Interviewer: This site on a zinc protease mixes greasy helical surfaces with loops rich in polar groups, so a binder must cover hydrocarbon without stranding hydrogen-bonding partners.

The target sequence is: MIKPSQHYLNRLNARFISSLIIYLKIDQFQYRQLTTGEIEMAHSVFGHLINYKEVKIFNIPYLPWQPENIFIAPNGNLFVHPKYFRSDYSSCSTNLQGIFIHEMAHILQFQQQTNVILKGAILQLGYYLSFKKYNPYHYHFIQGKAFSDYNIEQQGDVARDIFLNKIPNIILGK

The starting 76-residue minibinder is: NPRVEVLKELKPSMEQQLRRVQEFLEKLEAEEAADGGGEPARKRFVRRSLMALARFMIFYYNFRIDLIDAIIERLQ

Co-folded model of the target and the binder:
């Protein structure tokens, strides 16, 4: 049920949103599915745990303030600033490949019904409320620690390090 | 229009995420209402900070859903 004051606010909001779309050209986005090379890279780390055909890569930032060199995978898809959007990350630098694999871990988390955005926001809140004394983004590999026992951002770095052959594949148990 | 179809595919996911944040906020509100004053002040502060974060995320998800609807309308 919408109150009368809410109705007027909704109309103002709609005009503001329409102006943003026109000014920022947000309706002109592109997207694609994963390439064979990208699937092969991710498969080496995650195997059949990810349904790769469900994944799309968009050439728009997920957040309007998203830094251009940061990839975000909040809803089972990857959002990349147009400057860093590539046709095939498997042919890119090791650094970009590592970033790609990190974000594929968030896609795994989403497909496993993890609320990646909420949990990520809680981690960031804790980091800043502790005046950066609690740093949830750094991890230390601990022999015998299960992949699921790392937090959601640490899991991205674990996956990247598996891809880079720095640690054994504790995701697939190899 | 393929852009319209992909946006329609994204919308249920955002609506699910919105519901999860709303449920999270409801849990925190219930804990706040049940607090008889015996909890440490730090725990109460953290809960209220999380409540503020959840309220902002609800606003942002509603804004994103309205944005998707507006883009779909523009493209159709």
């Amino acid at each position: 049920m919408i109150k009368p004051s809410q109705h007027y606010l909704n109309r103002l909001n709609a005009r503001f949103i329409s102006s943003l779309i026109i000014y920022l050209k947000i309706d002109q986005f592109q997207y694609r599915q994963l390439t064979t090379g990208e699937i092969e890279m991710a498969h080496s780390v995650f195997g059949h745990l990810i349904n790769y055909k469900e994944v799309k890569i968009f050439n728009i930032p997920y957040l309007p303030w998203q830094p251009e060199n940061i990839f975000i995978a909040p809803n089972g898809n990857l959002f990349v600033h147009p400057k860093y959007f590539r046709s095939d990350y498997s042919s890119c630098s090791t650094n970009l490949q590592g970033i790609f694999i990190h974000e594929m871990a968030h896609i795994l988390q989403f497909q496993q019904q993890t609320n990646v955005i909420l949990k990520g926001a809680i981690l960031q809140l804790g980091y800043y409320l502790s005046f950066k004394k609690y740093n949830p983004y750094h991890y230390h590999f601990i022999q015998g620690k299960a992949f699921s026992d790392y937090n959601i951002e640490q899991q991205g770095d674990v996956a990247r390090d598996i891809f880079l052959n720095k640690i054994p594949n504790i995701i697939l148990g190899k | 229009n393929p852009r319209v179809e992909v946006l329609k595919e994204l919308k249920p996911s955002m609506e699910q995420q919105l519901r999860r944040v709303q449920e999270f906020l409801e849990k925190l509100e219930a804990e706040e209402a049940a607090d008889g004053g015996g909890e440490p002040a730090r725990k109460r502060f953290v809960r209220r900070s999380l409540m503020a974060l959840a309220r902002f995320m609800i606003f942002y998800y509603n804004f994103r859903i309205d944005l998707i609807d507006a883009i779909i309308e523009r493209l159709q």

How should we read the effects of editing this binder?

Designer: Every structure and outcome here is computed, so each is a plausible estimate rather than a measurement.

Interviewer: In the binder's first helix, Arg20 hydrogen-bonds to target Gln113 and rests against target Asn115. Does p.Arg20Glu favour binding or disfavour it?

Designer: The prediction favours it by a wide margin, making this the best design so far. Glu20 hydrogen-bonds to target Asn115, and binder Val21 meets target Leu118, while binder Tyr61 eases off target Ile117. A shorter side chain that accepts hydrogen bonds probably suits the asparagine's amide better.

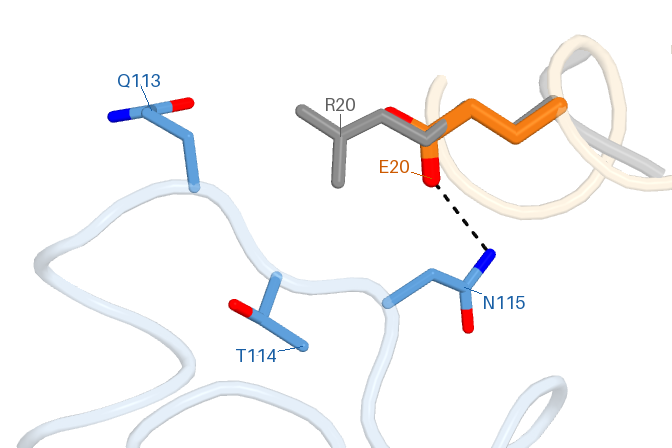
The p.Arg20Glu edit, with the old side chain gray, the new one orange, and target Gln113, Thr114 and Asn115 blue. Dashes in these pictures mark polar contacts in a single prediction; the text follows the consensus of the predictions, so the two can differ.

Interviewer: Binder Met14 grazes target Tyr62, while Ile71, in the binder's second helix, lies against target Ile21, Ile26 and Asp27. Does adding p.Met14Glu and p.Ile71Leu make a stronger binder?

Designer: Yes, it is predicted to be stronger, and both edits carry forward. Glu14 sits against target Tyr62 and hydrogen-bonds to it and to target Asn75, while Leu71 keeps the same neighbours. The new polar bonds may explain the gain, but neither edit is assessed alone.

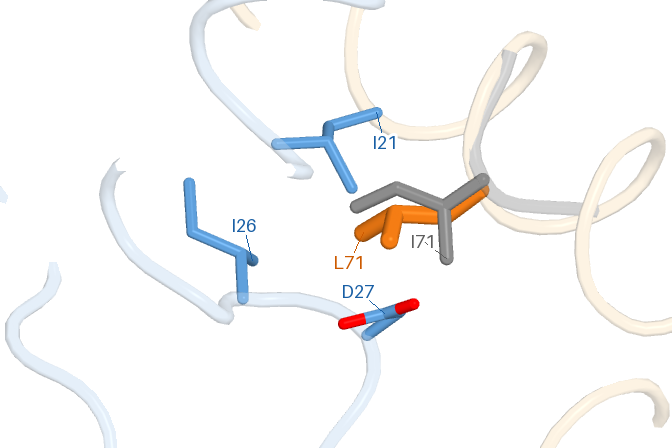
The p.Ile71Leu edit beside target Ile21, Ile26 and Asp27.

Interviewer: Binder Ala70 just reaches target Ile17 and Ile21, and binder Arg74 forms a salt bridge with target Asp27. Is p.Ala70Trp with p.Arg74Lys an upgrade on the best design so far?

Designer: No, more of a predicted sidegrade, so neither stays. Trp70 covers target Ile17, Ser18 and Ile21, but Lys74 finds no lasting partner. Extra burial may offset the lost salt bridge.

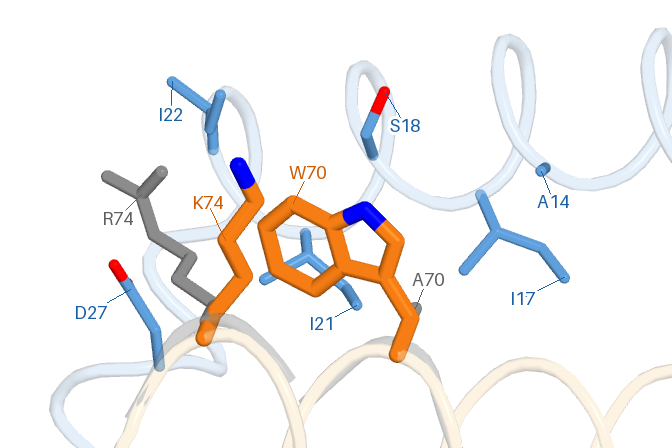
The p.Ala70Trp and p.Arg74Lys edits with target Ala14, Ile17, Ser18, Ile21, Ile22 and Asp27.

Interviewer: Binder Phe45 leans on target Leu129, and binder Asp66 hydrogen-bonds to target Asn13 and touches target Ile17. True or false: p.Phe45Leu with p.Asp66Glu would boost affinity.

Designer: False; computed affinity stays level, and both are dropped. Glu66 preserves the aspartate's contacts. Leu45 loses its partner, though binder Ser49 now meets target Leu125, perhaps compensating.

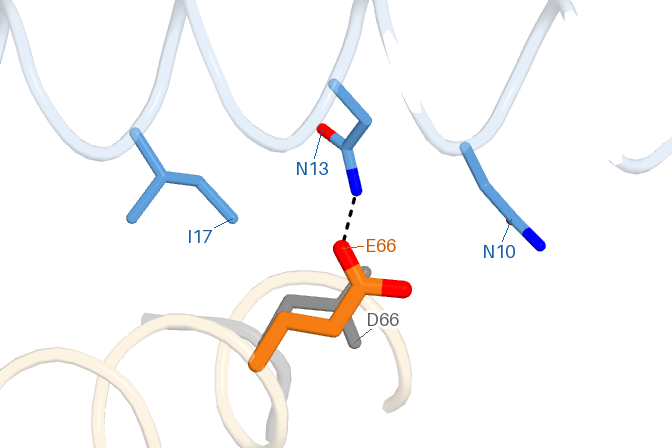
The p.Asp66Glu edit near target Asn10, Asn13 and Ile17.

Interviewer: Back in the binder's first helix, Ser13 only brushes target Asn75. Is binding lower or higher after p.Ser13Val?

Designer: Higher, as modelled, and this becomes the best design so far. Val13 nestles against target Asn75 and Phe110, and binder Gln17 also settles against that asparagine. Valine's methyl groups likely fill space beside the aromatic ring, outweighing the lost salt bridge from binder Glu9 to target Lys56.

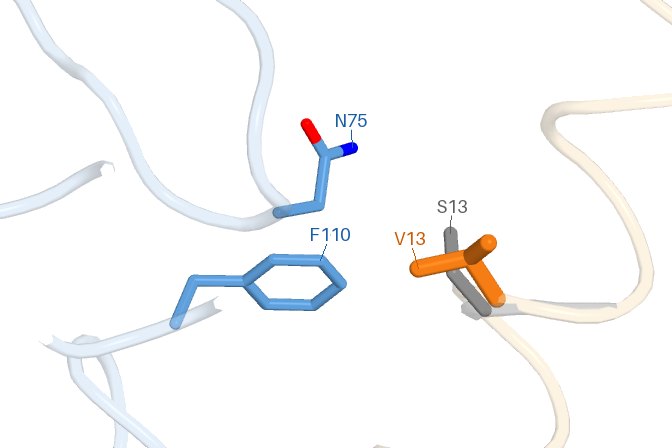
The p.Ser13Val edit with target Asn75 and Phe110.

Interviewer: Nearby, binder Gln16 has no consistent target contact. Does the p.Gln16Lys variant hold on more tightly?

Designer: Seemingly not; its predicted grip stays similar, so glutamine remains. Lys16 merely skims target Gln113, probably too lightly to matter.

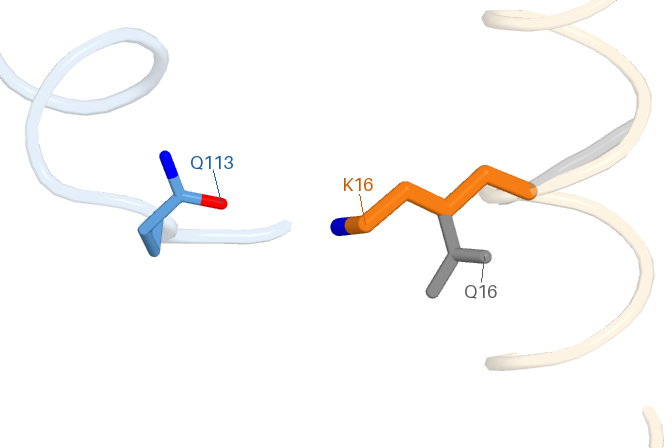
The p.Gln16Lys edit near target Gln113.

Interviewer: In the binder's second helix, Tyr60 hydrogen-bonds to the backbone of target Tyr62 and lies on target Leu63 and Pro64. Does p.Tyr60Met favour binding or disfavour it?

Designer: Neither, the prediction suggests, and tyrosine stays. Met60 retains only target Leu63, but binder Phe63 picks up target Pro64. Neighbours may make up for the missing ring.

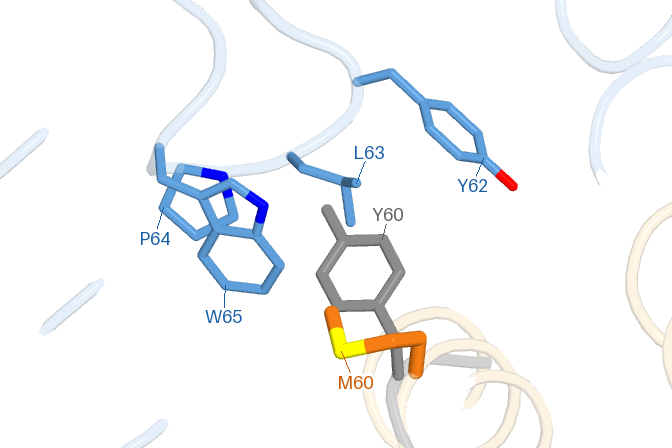
The p.Tyr60Met edit with target Tyr62, Leu63, Pro64 and Trp65.

Interviewer: At the binder's tip, Pro2 makes a backbone hydrogen bond with target Tyr31. Is the p.Pro2Val variant a stronger binder?

Designer: No, it is expected to bind about as well, and is set aside. Val2 makes the same bond, presumably because that bond needs no particular side chain.

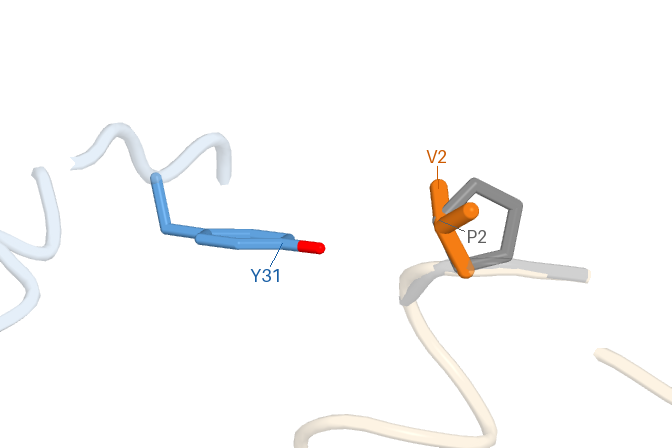
The p.Pro2Val edit beside target Tyr31.

Interviewer: Return to binder Tyr60, on the target loop from Tyr62 to Pro64. Is p.Tyr60Leu an upgrade?

Designer: No, a modelled sidegrade that isn't kept. Leu60 gives up the hydrogen bond and touches target Trp65 instead. Taken with methionine, this suggests that the loop accepts various sizeable hydrophobic side chains.

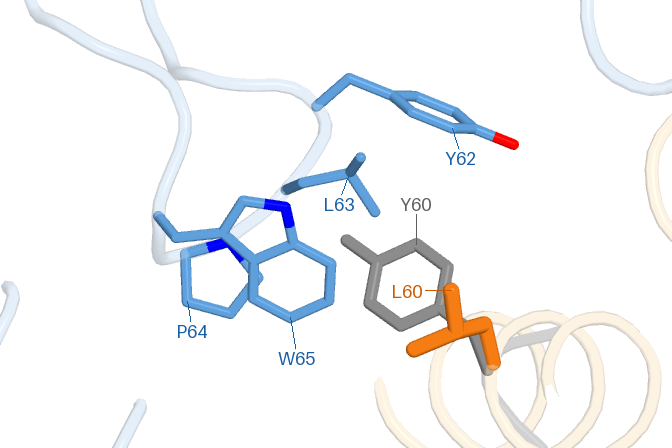
The p.Tyr60Leu edit with target Tyr62, Leu63, Pro64 and Trp65.

Interviewer: Binder Ala70 still scarcely reaches target Ile17 and Ile21. True or false: p.Ala70Ile would boost affinity.

Designer: False; predicted affinity stays level, so alanine remains. Ile70 contacts target Ala14, Ile17 and Ile21. That looks like a good hydrophobic match, and the contacts don't explain why it brings no gain.

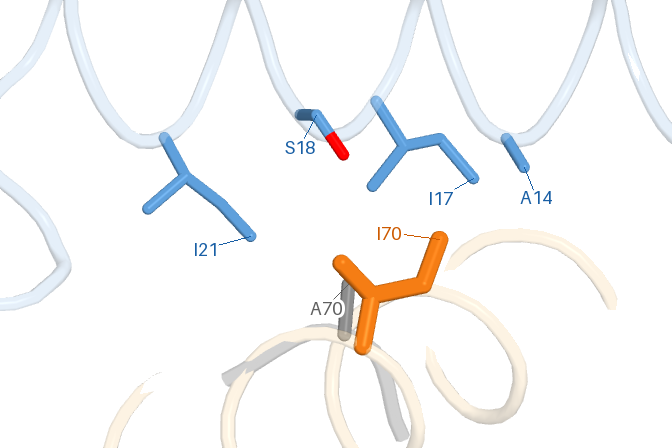
The p.Ala70Ile edit near target Ala14, Ile17, Ser18 and Ile21.

Interviewer: Binder Phe24 rests on target Leu118 and Ile122. Binder Arg64 lies along target Tyr62, hydrogen-bonding to its backbone and side chain. Is binding lower or higher after p.Phe24Val with p.Arg64Tyr?

Designer: Neither; it is computed to be essentially the same, and the pair is left out. Val24 hardly reaches target Leu118, and Tyr64 touches target Tyr62 without the hydrogen bonds. New contacts, including binder Leu10 against target Phe58, may balance those losses.

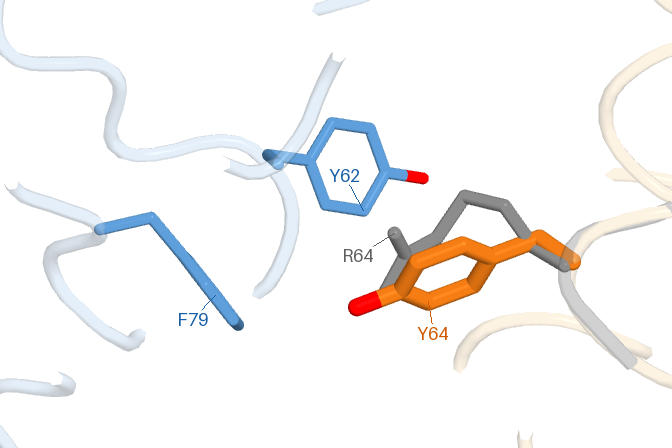
The p.Arg64Tyr edit with target Tyr62 and Phe79.

Interviewer: Binder Tyr61 makes only glancing contact with target Tyr62, Asn115 and Ile117. Does the p.Tyr61Val variant hold on more tightly?

Designer: Seemingly not; its modelled grip loosens, so tyrosine stays. Val61 has no stable target contact, and binder Arg74 leaves target Ile22. The other lost contacts also vanish in designs that fare no worse, so the cause is uncertain. Perhaps the ring fills space, or valine's branching suits this helix poorly.

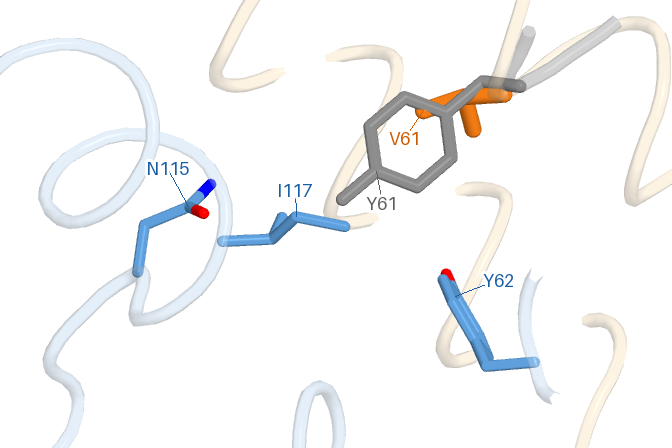
The p.Tyr61Val edit near target Tyr62, Asn115 and Ile117.

Interviewer: Binder Arg3 hydrogen-bonds to the backbone of target Asp27 and Phe29, and lies against target Phe29 and Tyr31. Does p.Arg3Val favour binding or disfavour it?

Designer: Neither, by prediction, and arginine is retained. Val3 keeps only its contact with target Phe29, while binder Glu9 regains its salt bridge to target Lys56. Hydrogen bonds at this end may contribute little because water competes for them.

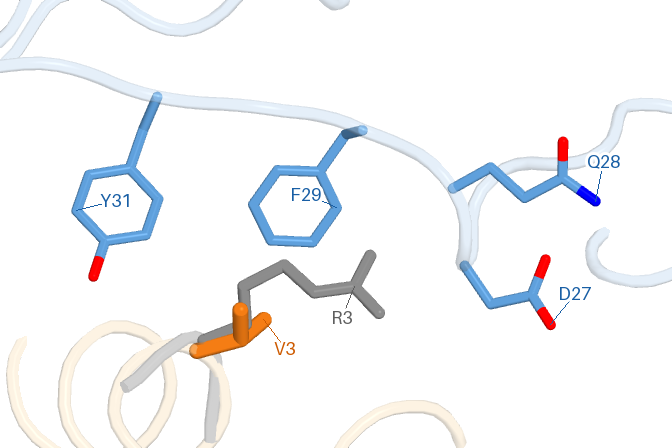
The p.Arg3Val edit with target Asp27, Gln28, Phe29 and Tyr31.

Interviewer: Binder Leu71 sits against target Ile21, Ile26 and Asp27. Is the p.Leu71Met variant a stronger binder?

Designer: No, it is predicted to bind about as well, so leucine stays. Met71 leaves the aspartate but keeps both target isoleucines, which probably provide the useful hydrophobic contact.

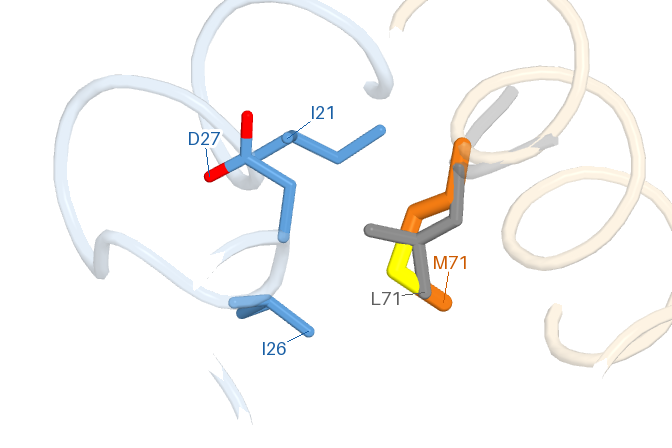
The p.Leu71Met edit beside target Ile21, Ile26 and Asp27.

Interviewer: Binder Glu14 hydrogen-bonds to target Tyr62 and Asn75, and binder Glu20 to target Asn115. Is p.Glu14Phe with p.Glu20Tyr an upgrade?

Designer: No, a large predicted downgrade, and both glutamates stay. The binder can't be placed reliably on the target, so its new contacts are unknown. Bulky rings may crowd these loops and leave their polar groups unpaired, though neither edit can be blamed alone.

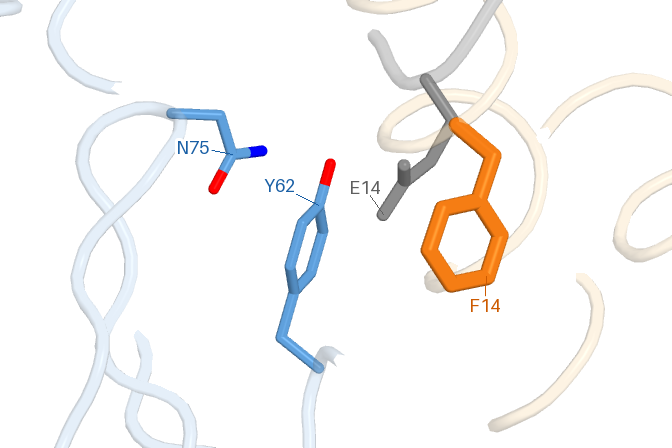
The p.Glu14Phe edit with target Tyr62 and Asn75.

Interviewer: Which design is best overall?

Designer: The one carrying p.Ser13Val, p.Met14Glu, p.Arg20Glu and p.Ile71Leu. It is predicted to bind far better than the start, with a confidently modelled interface.

Its sequence is: NPRVEVLKELKPVEEQQLREVQEFLEKLEAEEAADGGGEPARKRFVRRSLMALARFMIFYYNFRIDLIDALIERLQ

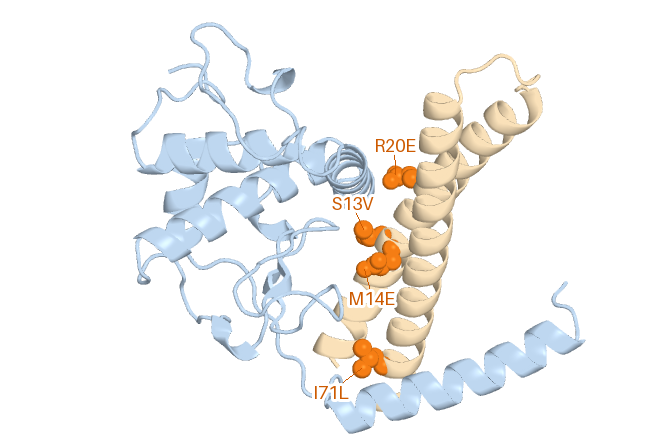
The whole final complex, with the target pale blue, the binder pale orange, and side chains that differ from the start as orange spheres.

Interviewer: So what does this target want from a binder?

Designer: On the binder's first helix, the predictions favour glutamate at 20 to pair with target Asn115, and a compact hydrophobic residue at 13 beside target Phe110. They also favour glutamate at 14, facing target Tyr62 and Asn75, although its support comes only from paired edits.

The second helix supplies a broad hydrophobic face. Binder Leu50, Leu53 and Met57 cover the target helix from Ile117 to Leu125, while binder Phe63, Leu67 and Leu71 cover the patch around target Ile17 and Ile21. Of these, only position 71 is varied, and leucine and methionine fare alike there.

Binder positions 2, 3, 16 and 60 appear tolerant, and extra bulk at 70 brings no computed benefit. The predictions argue against shrinking binder Tyr61 to valine, however light its contacts look, and against replacing both binder Glu14 and Glu20 with aromatic residues.